How do you get a small helical protein to hold on to a surface that is neither simply greasy nor simply polar? That is the problem posed by our target, a cupin domain-containing protein from Streptosporangiales. The site is built largely from loops and strands, with arginines, aspartates and histidines scattered among leucines, prolines and phenylalanines. Any polar group that a binder covers has to give up some of its water, and needs something in return.

Here is the target sequence: MTPPPGRPAPHGTAPQTPIDLFASFIHLGQDGTIHTGGRSGDPDTGGWRVSTFHARTDADVHAGHWQVHPEAEQVVCCLIGKMRLYLRPRGPGRREEEVTLTAGTAAVVPRGRWHRLELDTPCTIMTVTQPRGSRLEGPPLGSASPAAR

And here is the starting design, a minibinder of 91 residues: SSREERRAMKFVEEITRKIARMEREGASAREKKREVLRVSYRLEREARRLERELARAGSDEEYRRVAARLFEVKQKLYGLYELLELLEMDQ

Predicted structure:
Amino acid sequence: MTPPPGRPAPHGTAPQTPIDLFASFIHLGQDGTIHTGGRSGDPDTGGWRVSTFHARTDADVHAGHWQVHPEAEQVVCCLIGKMRLYLRPRGPGRREEEVTLTAGTAAVVPRGRWHRLELDTPCTIMTVTQPRGSRLEGPPLGSASPAAR
Amino acid sequence: SSREERRAMKFVEEITRKIARMEREGASAREKKREVLRVSYRLEREARRLERELARAGSDEEYRRVAARLFEVKQKLYGLYELLELLEMDQ
Repeated sequence: MTPPPGRPAPHGTAPQTPIDLFASFIHLGQDGTIHTGGRSGDPDTGGWRVSTFHARTDADVHAGHWQVHPEAEQVVCCLIGKMRLYLRPRGPGRREEEVTLTAGTAAVVPRGRWHRLELDTPCTIMTVTQPRGSRLEGPPLGSASPAAR
Repeated sequence: SSREERRAMKFVEEITRKIARMEREGASAREKKREVLRVSYRLEREARRLERELARAGSDEEYRRVAARLFEVKQKLYGLYELLELLEMDQ
């Protein structure tokens, strides 16, 4: 008599301590491996990265800055809250595109599209990104004061 | 927001102002990142100590007190992690 299907099997060693999603990146290897790295660790130079963060204010999503990810498309998930994703116009005469994201919804940012987020409420956000070559465009860090102009 | 959240926000703002001063004084991107990492590593050690203390809490009052301290430390860390991300992209 075979054992019933569906019984959980232990992992290869002792069960892992649960991952703190807000302190760790989850890295997805092309060979199907998954590993985690602390957010204070060395930057990853390639591959897919799952990043989860809590954002209380526009500053927490760098709303004064446009971001771009040249390596791949990006998934932006709203897990809790409500926010708006803006895609910068691609050329003259085109308008800024806006996508509203509420809890349980996501958007795909095309490769190389400059984008930014603004919050309507505090949010919990998850992104899946290839971060190599990503850039930020906007005022220098810490220059939100008008006196810095 | 809670008292712990407000203290953490103020702390992160102070660090951000320090990084801005370092930049005005000519600090490199590497030097700015190193300073944020130094603070982050100290807080990560504190969080690990508090997690151990929380696991050993002997009363509900002790548990709540340690949990509040740990929550504040984690809020500080999460803010610093976002600052690190900004510094990585702004190179």

All the structures and effects on binding that follow are computed, and none has been measured.

At the start, the binder's helix 3 supplies most of the interface, while helix 2 rests against the target's S40. Each mutant is made from, and compared with, the best design so far, which I call the baseline. Mutated positions always belong to the binder.

We begin with A to V at position 20, together with Y to N at position 78. This mutant is predicted to impair binding severely. In the baseline, A20 on helix 1 only grazes the target's L141 and G142, while Y78 on helix 3 lies against the target's F22. The mutant cannot be placed reliably on the target. Losing an aromatic pairing is a plausible cause, though we cannot separate the mutations.

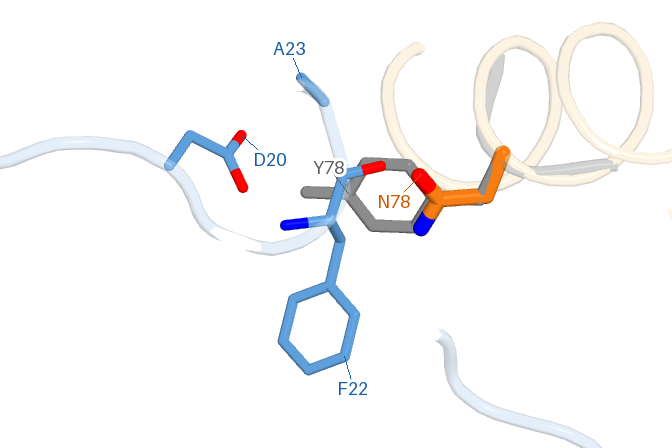
Y to N at position 78, overlaid on the baseline pose, with the old side chain gray, the new one orange, and target residues D20, F22 and A23 blue. In every panel, a dashed line is a polar contact in that particular model; the text goes by what most predictions agree on, which may be fewer bonds.

Now take K to R at position 74 with E to Q at position 82. The pair is predicted to impair binding. Both original residues form salt bridges from helix 3, K74 with the target's D20 and E82 with its R39. One mutation keeps the charge and changes the shape, and the other does roughly the reverse. Without a dependable model of the mutant complex, we cannot say which matters.

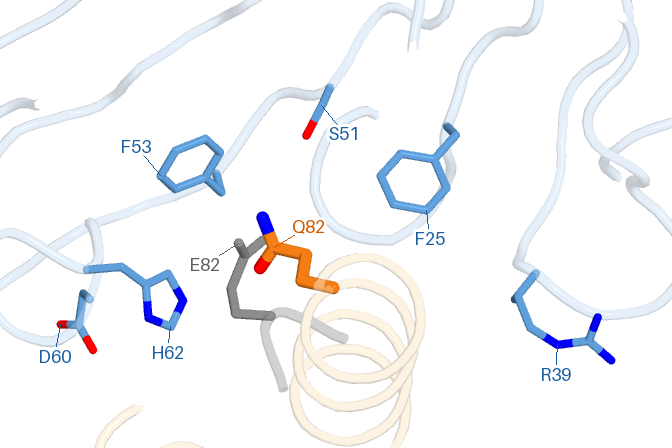
E to Q at position 82, among target residues F25, R39, S51, F53, D60 and H62.

Changing I to V at position 19 and L to K at position 83 is predicted to impair binding greatly. Both positions face the target's L141, which I19 brushes and L83 leans on. No clear binding arrangement emerges afterward, perhaps because a charged lysine is a poor partner for leucine.

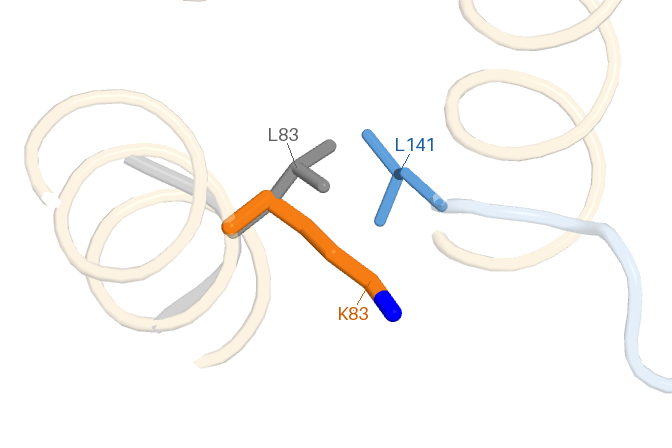
L to K at position 83, superimposed on the baseline pose beside the target's L141.

What about E to H at position 44 with E to Q at position 85? The prediction is that binding is strongly impaired. The binder's E44 hydrogen bonds to the target's S40, and E85 pairs with the target's R49. With both carboxylates gone, the binder's placement becomes uncertain, suggesting that at least one helps to locate it.

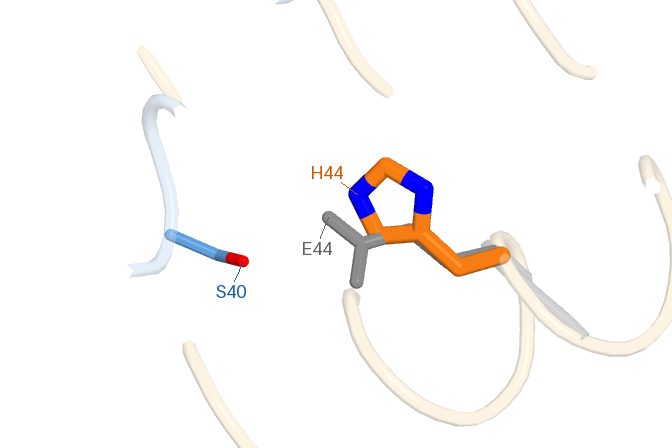
E to H at position 44, laid onto the baseline pose next to the target's S40.

Next come Y to L at position 81 and M to E at position 89, which together are predicted to impair binding sharply. The ring of Y81 covers the target's A23 and R39, and M89 nestles against its S134 and L136. The mutant has no trustworthy pose, but either a smaller packing surface or an acid beside a leucine could be costly.

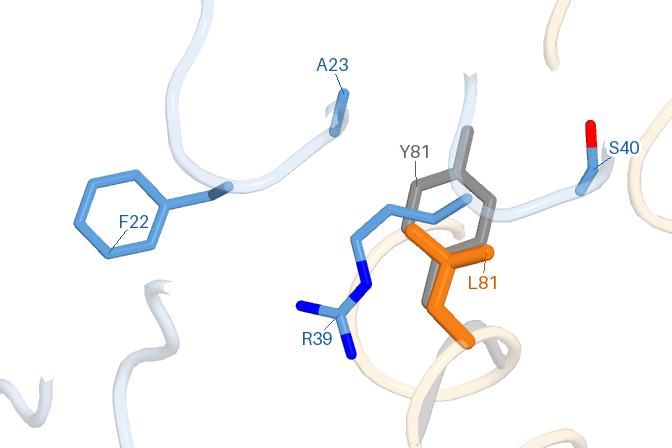
Y to L at position 81, overlaid on the baseline pose, with target residues F22, A23, R39 and S40.

On helix 1, we have A to M at position 20 and E to W at position 23. These are predicted to impair binding by a wide margin. The original residues just skim a target loop, A20 at L141 and G142, and E23 at P140 and L141. Larger side chains might crowd that loop, although the mutant complex is too uncertain to show it.

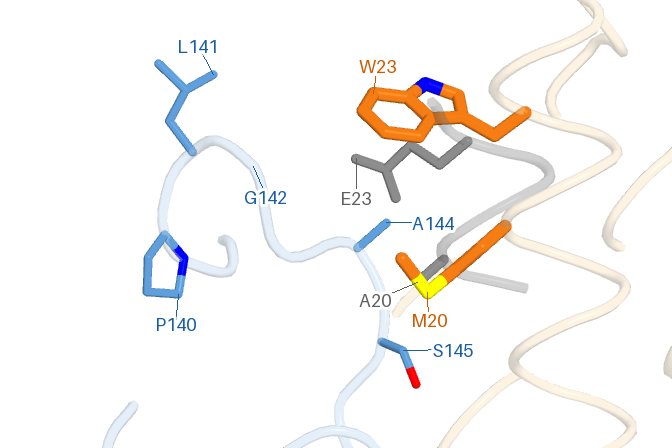
A to M at position 20 and E to W at position 23, near target residues P140, L141, G142, A144 and S145.

Y to L at position 81 appears again, now with L to V at position 83, and the combination is predicted to impair binding heavily. Both mutations shrink side chains that sit against the target, Y81 on A23 and R39, and L83 on L141. Again there is no convincing pose. Suspicion falls on the loss of Y81, but that mutation is never made alone.

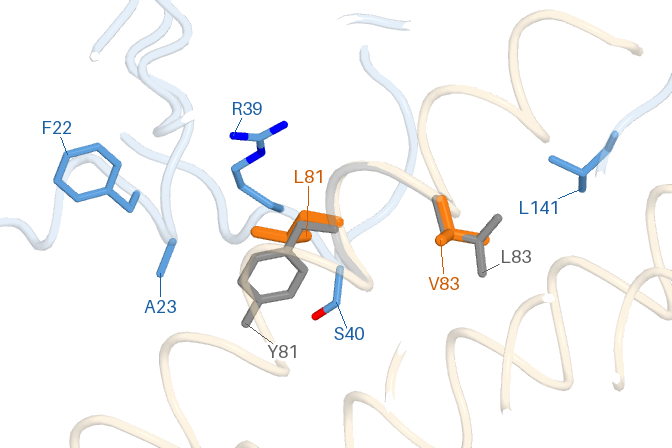
Y to L at position 81 and L to V at position 83, placed on the baseline pose with target residues F22, A23, R39, S40 and L141.

Consider E to N at position 82, by itself. It is predicted to improve binding greatly, and it becomes the baseline. The glutamate makes a salt bridge with the target's R39 and touches its F53. Asparagine keeps the F53 contact, hydrogen bonds to R39, and adds a hydrogen bond to the backbone of the target's H54. Meanwhile the binder's E85 picks up a salt bridge to R39, a hydrogen bond to the target's S51 and contact with its F25.

Some things are given up: the binder's K74 loses its salt bridge, and Y41 and L83 ease away from the target's S40 and L141, respectively. My inference is that a short amide, able both to donate and to accept hydrogen bonds, fits this spot better than the longer acid.

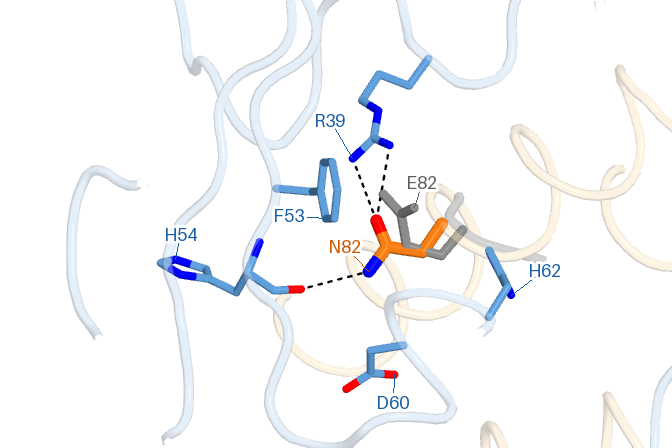
E to N at position 82, with target residues R39, F53, H54, D60 and H62.

With N82 in place, K to R at position 74 plus Q to L at position 75 is predicted to impair binding severely. K74 now hardly reaches the target's D20, whereas Q75 hydrogen bonds to its R56. A leucine side chain cannot make that bond, which may be why no reliable pose is found, though the arginine could share the blame.

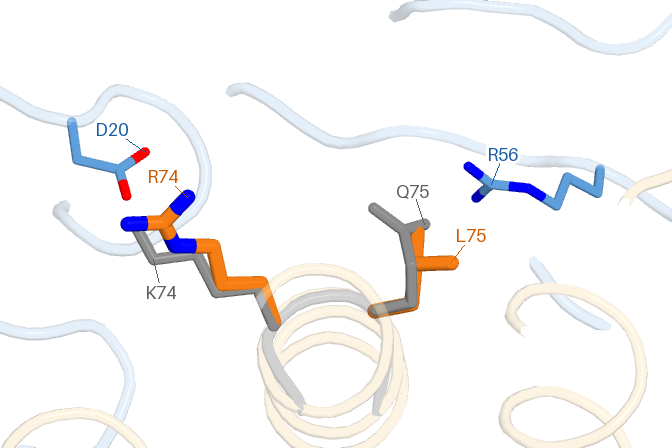
K to R at position 74 and Q to L at position 75, overlaid on the baseline pose with the target's D20 and R56.

A single mutation, L to E at position 87, is predicted to impair binding drastically. L87 meets the target's L141, leucine against leucine, and with glutamate the complex is no longer well defined. A carboxylate there would presumably shed water and find no partner to compensate.

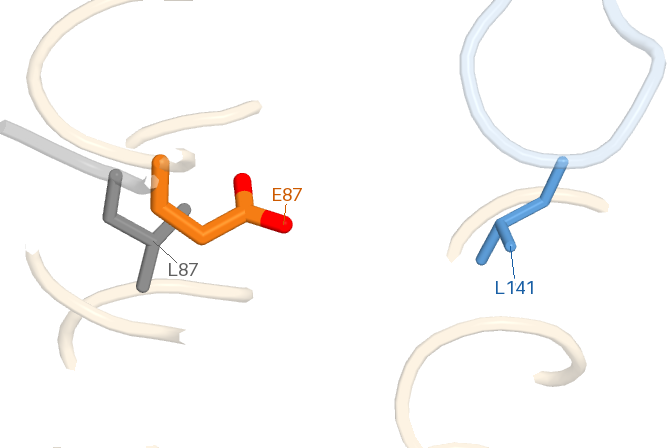
L to E at position 87, beside the target's L141.

Back on helix 1, T to R at position 16 is predicted to improve binding, and we carry it forward. Threonine sits against the target's G142. Arginine instead lies along the target's A59 and forms a salt bridge with its D60, so length and positive charge both seem useful. Elsewhere, the binder's E23 gains a hydrogen bond to the backbone of the target's L141, and E85 loses touch with the target's F25.

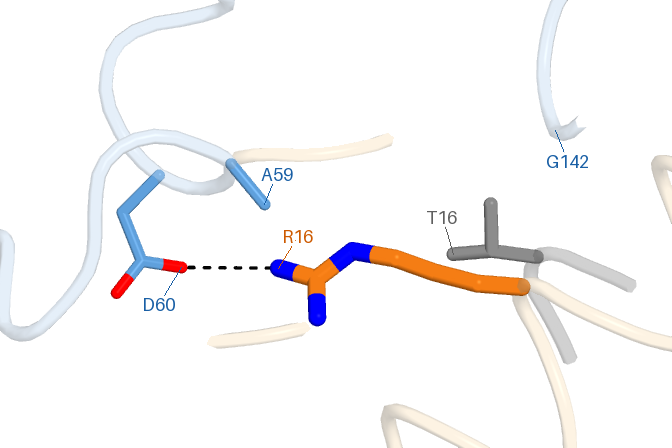
T to R at position 16, with target residues A59, D60 and G142.

Then we have L to F at position 87, which leaves predicted binding essentially unchanged. Phenylalanine rests on the target's L141 just as leucine does, while other contacts are traded around it. Taken with the glutamate result, this suggests that being nonpolar matters more here than exact shape. The baseline keeps leucine.

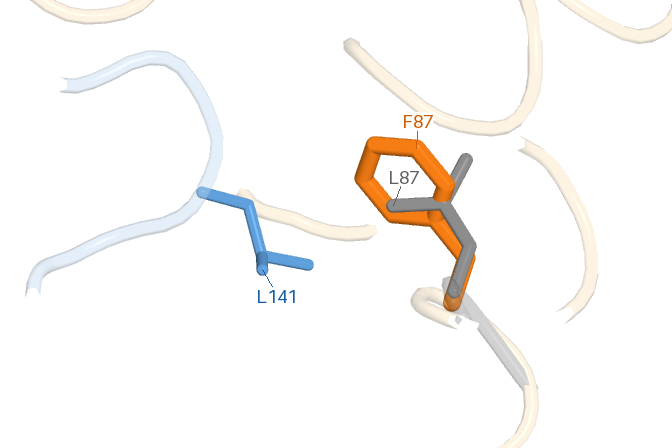
L to F at position 87, next to the target's L141.

Combine E to W at position 5 with E to R at position 44, and binding is predicted to be badly impaired. The salt bridge from E5 to the target's R56 gives way to tryptophan packing on that arginine. E44 hydrogen bonds to the target's S40, but R44 finds no lasting partner in this mutant, and the binder's L84 also leaves that serine. Removing acids and adding a positive charge probably sits poorly with an arginine-rich site.

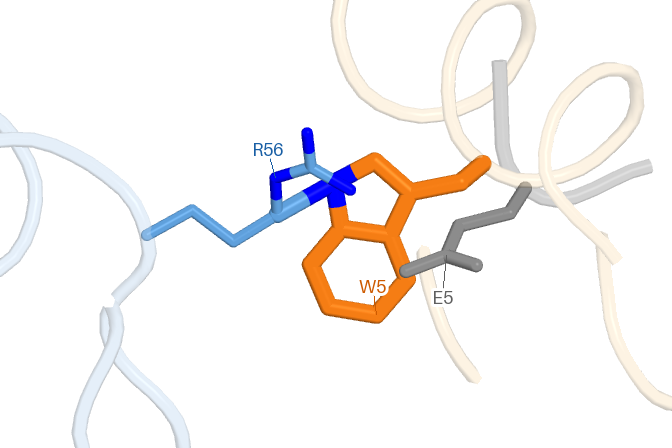
E to W at position 5, with the target's R56.

Now S to I at position 40 and E to R at position 88. Together they are predicted to improve binding, so both join the baseline. The binder's own S40 has no steady contact, and its replacement only brushes the target's S40. At position 88, a salt bridge to the target's R49 is exchanged for hydrogen bonds to the backbone of the target's R39 and G41, plus packing against its P43. The binder's E85 also loses its bridge to R39. Arginine is well suited to exposed loop carbonyls and looks the likelier contributor, but the pair is never separated.

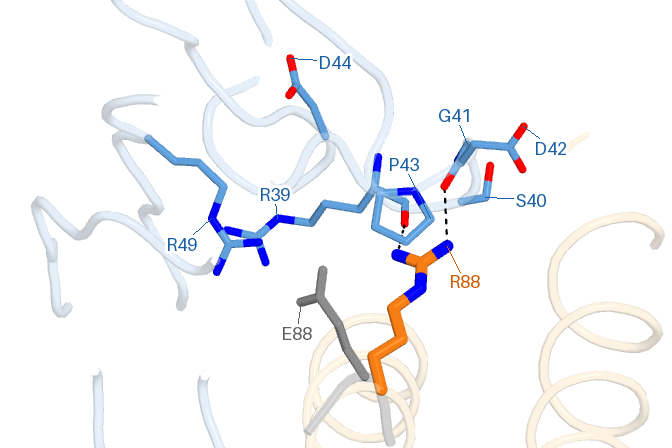
E to R at position 88, with target residues R39, S40, G41, D42, P43, D44 and R49.

A to E at position 20, paired with E to R at position 44, is predicted to impair binding. Position 20 shifts from the target's L141 to its G142, and this time R44 keeps the hydrogen bond to the target's S40, so that bond cannot be the whole story. The binder's N82 switches backbone partners from the target's H54 to its D60, and L86 leaves the target's L136. These contacts point to no single cause.

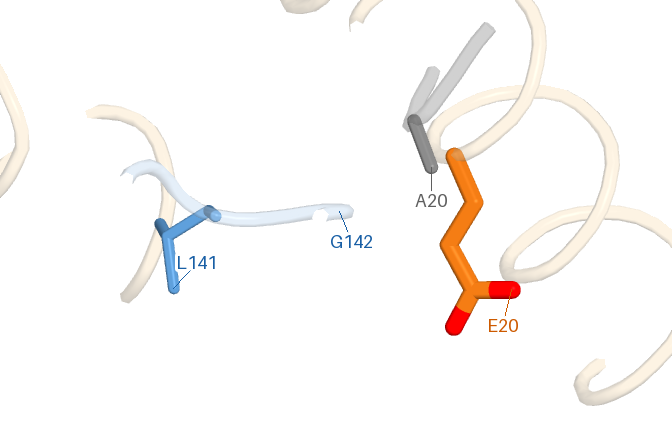
A to E at position 20, beside the target's L141 and G142.

Near the end of helix 3, L to F at position 86 and D to M at position 90 are predicted to improve binding, and both are kept. F86 retains leucine's contacts with the target's H62, L136 and L141 and extends to its H65. Where D90 scarcely meets L136, M90 lies against both it and H65. The binder's I19 and M89 also gain packing, on the target's L141 and R135, and N82 gains a hydrogen bond to the target's D60. Fuller nonpolar coverage is a reasonable explanation, with the credit belonging to the pair.

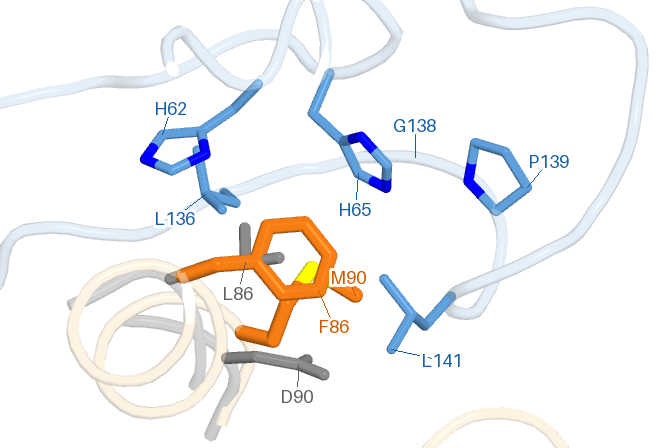
L to F at position 86 and D to M at position 90, among target residues H62, H65, L136, G138, P139 and L141.

With M to V at position 90, predicted binding stays about the same. Valine still touches the target's L136 but falls short of its H65, so methionine's extra reach appears dispensable. M90 remains in the baseline.

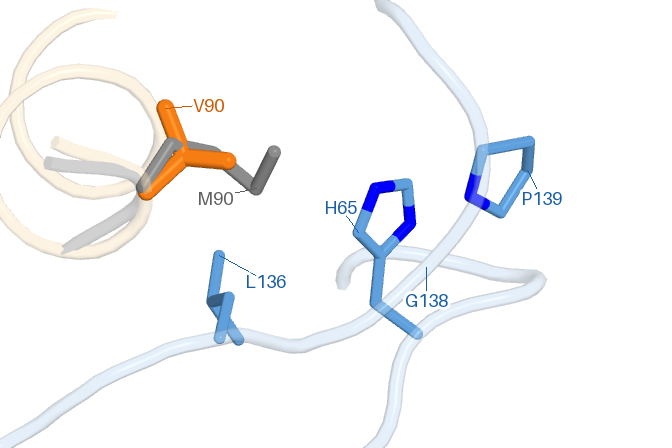
M to V at position 90, with target residues H65, L136, G138 and P139.

E to A at position 23 is predicted to make no appreciable difference to binding. The glutamate rests against the target's P140, while alanine makes no persistent contact, implying that this interaction contributes little. E23 stays.

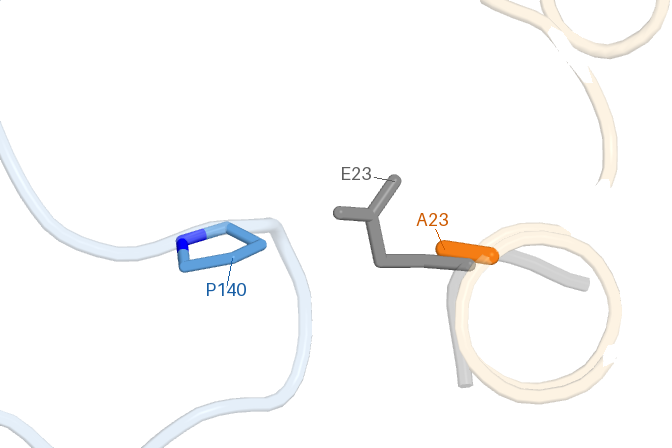
E to A at position 23, near the target's P140.

The best design overall therefore carries R16, I40, N82, F86, R88 and M90, and is predicted to bind far better than the start. Its sequence is: SSREERRAMKFVEEIRRKIARMEREGASAREKKREVLRVIYRLEREARRLERELARAGSDEEYRRVAARLFEVKQKLYGLYNLLEFLRMMQ

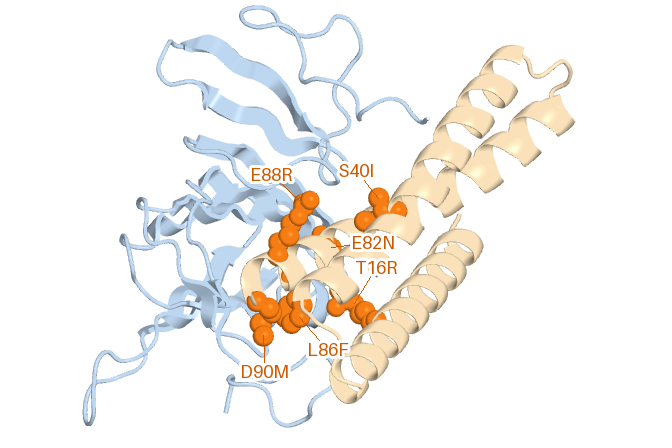
The whole final complex, with the target pale blue, the binder pale orange, and side chains that differ from the start as orange spheres.

So what does this target want? The predictions favor an interface carried by helix 3 and supported by the other helices. The clearest evidence is for asparagine at position 82, bonding to the target's H54 backbone, and arginine at position 16, reaching the target's D60. Paired mutations support arginine at 88 against loop backbone, with isoleucine at 40, and phenylalanine at 86 with a nonpolar residue at 90 over the target's H65 and L136.

Less directly, the predictions favor keeping tyrosines at 78 and 81, methionine at 89, leucine at 83, and the binder's polar partners E5, E44, K74, Q75 and E85. Position 87 accepts leucine or phenylalanine, and position 23 can be trimmed. The clearest thing to avoid is an acid at 87. With less certainty, the predictions also disfavor lysine at 83, added bulk at 20 and 23, and arginine at 44 or 74.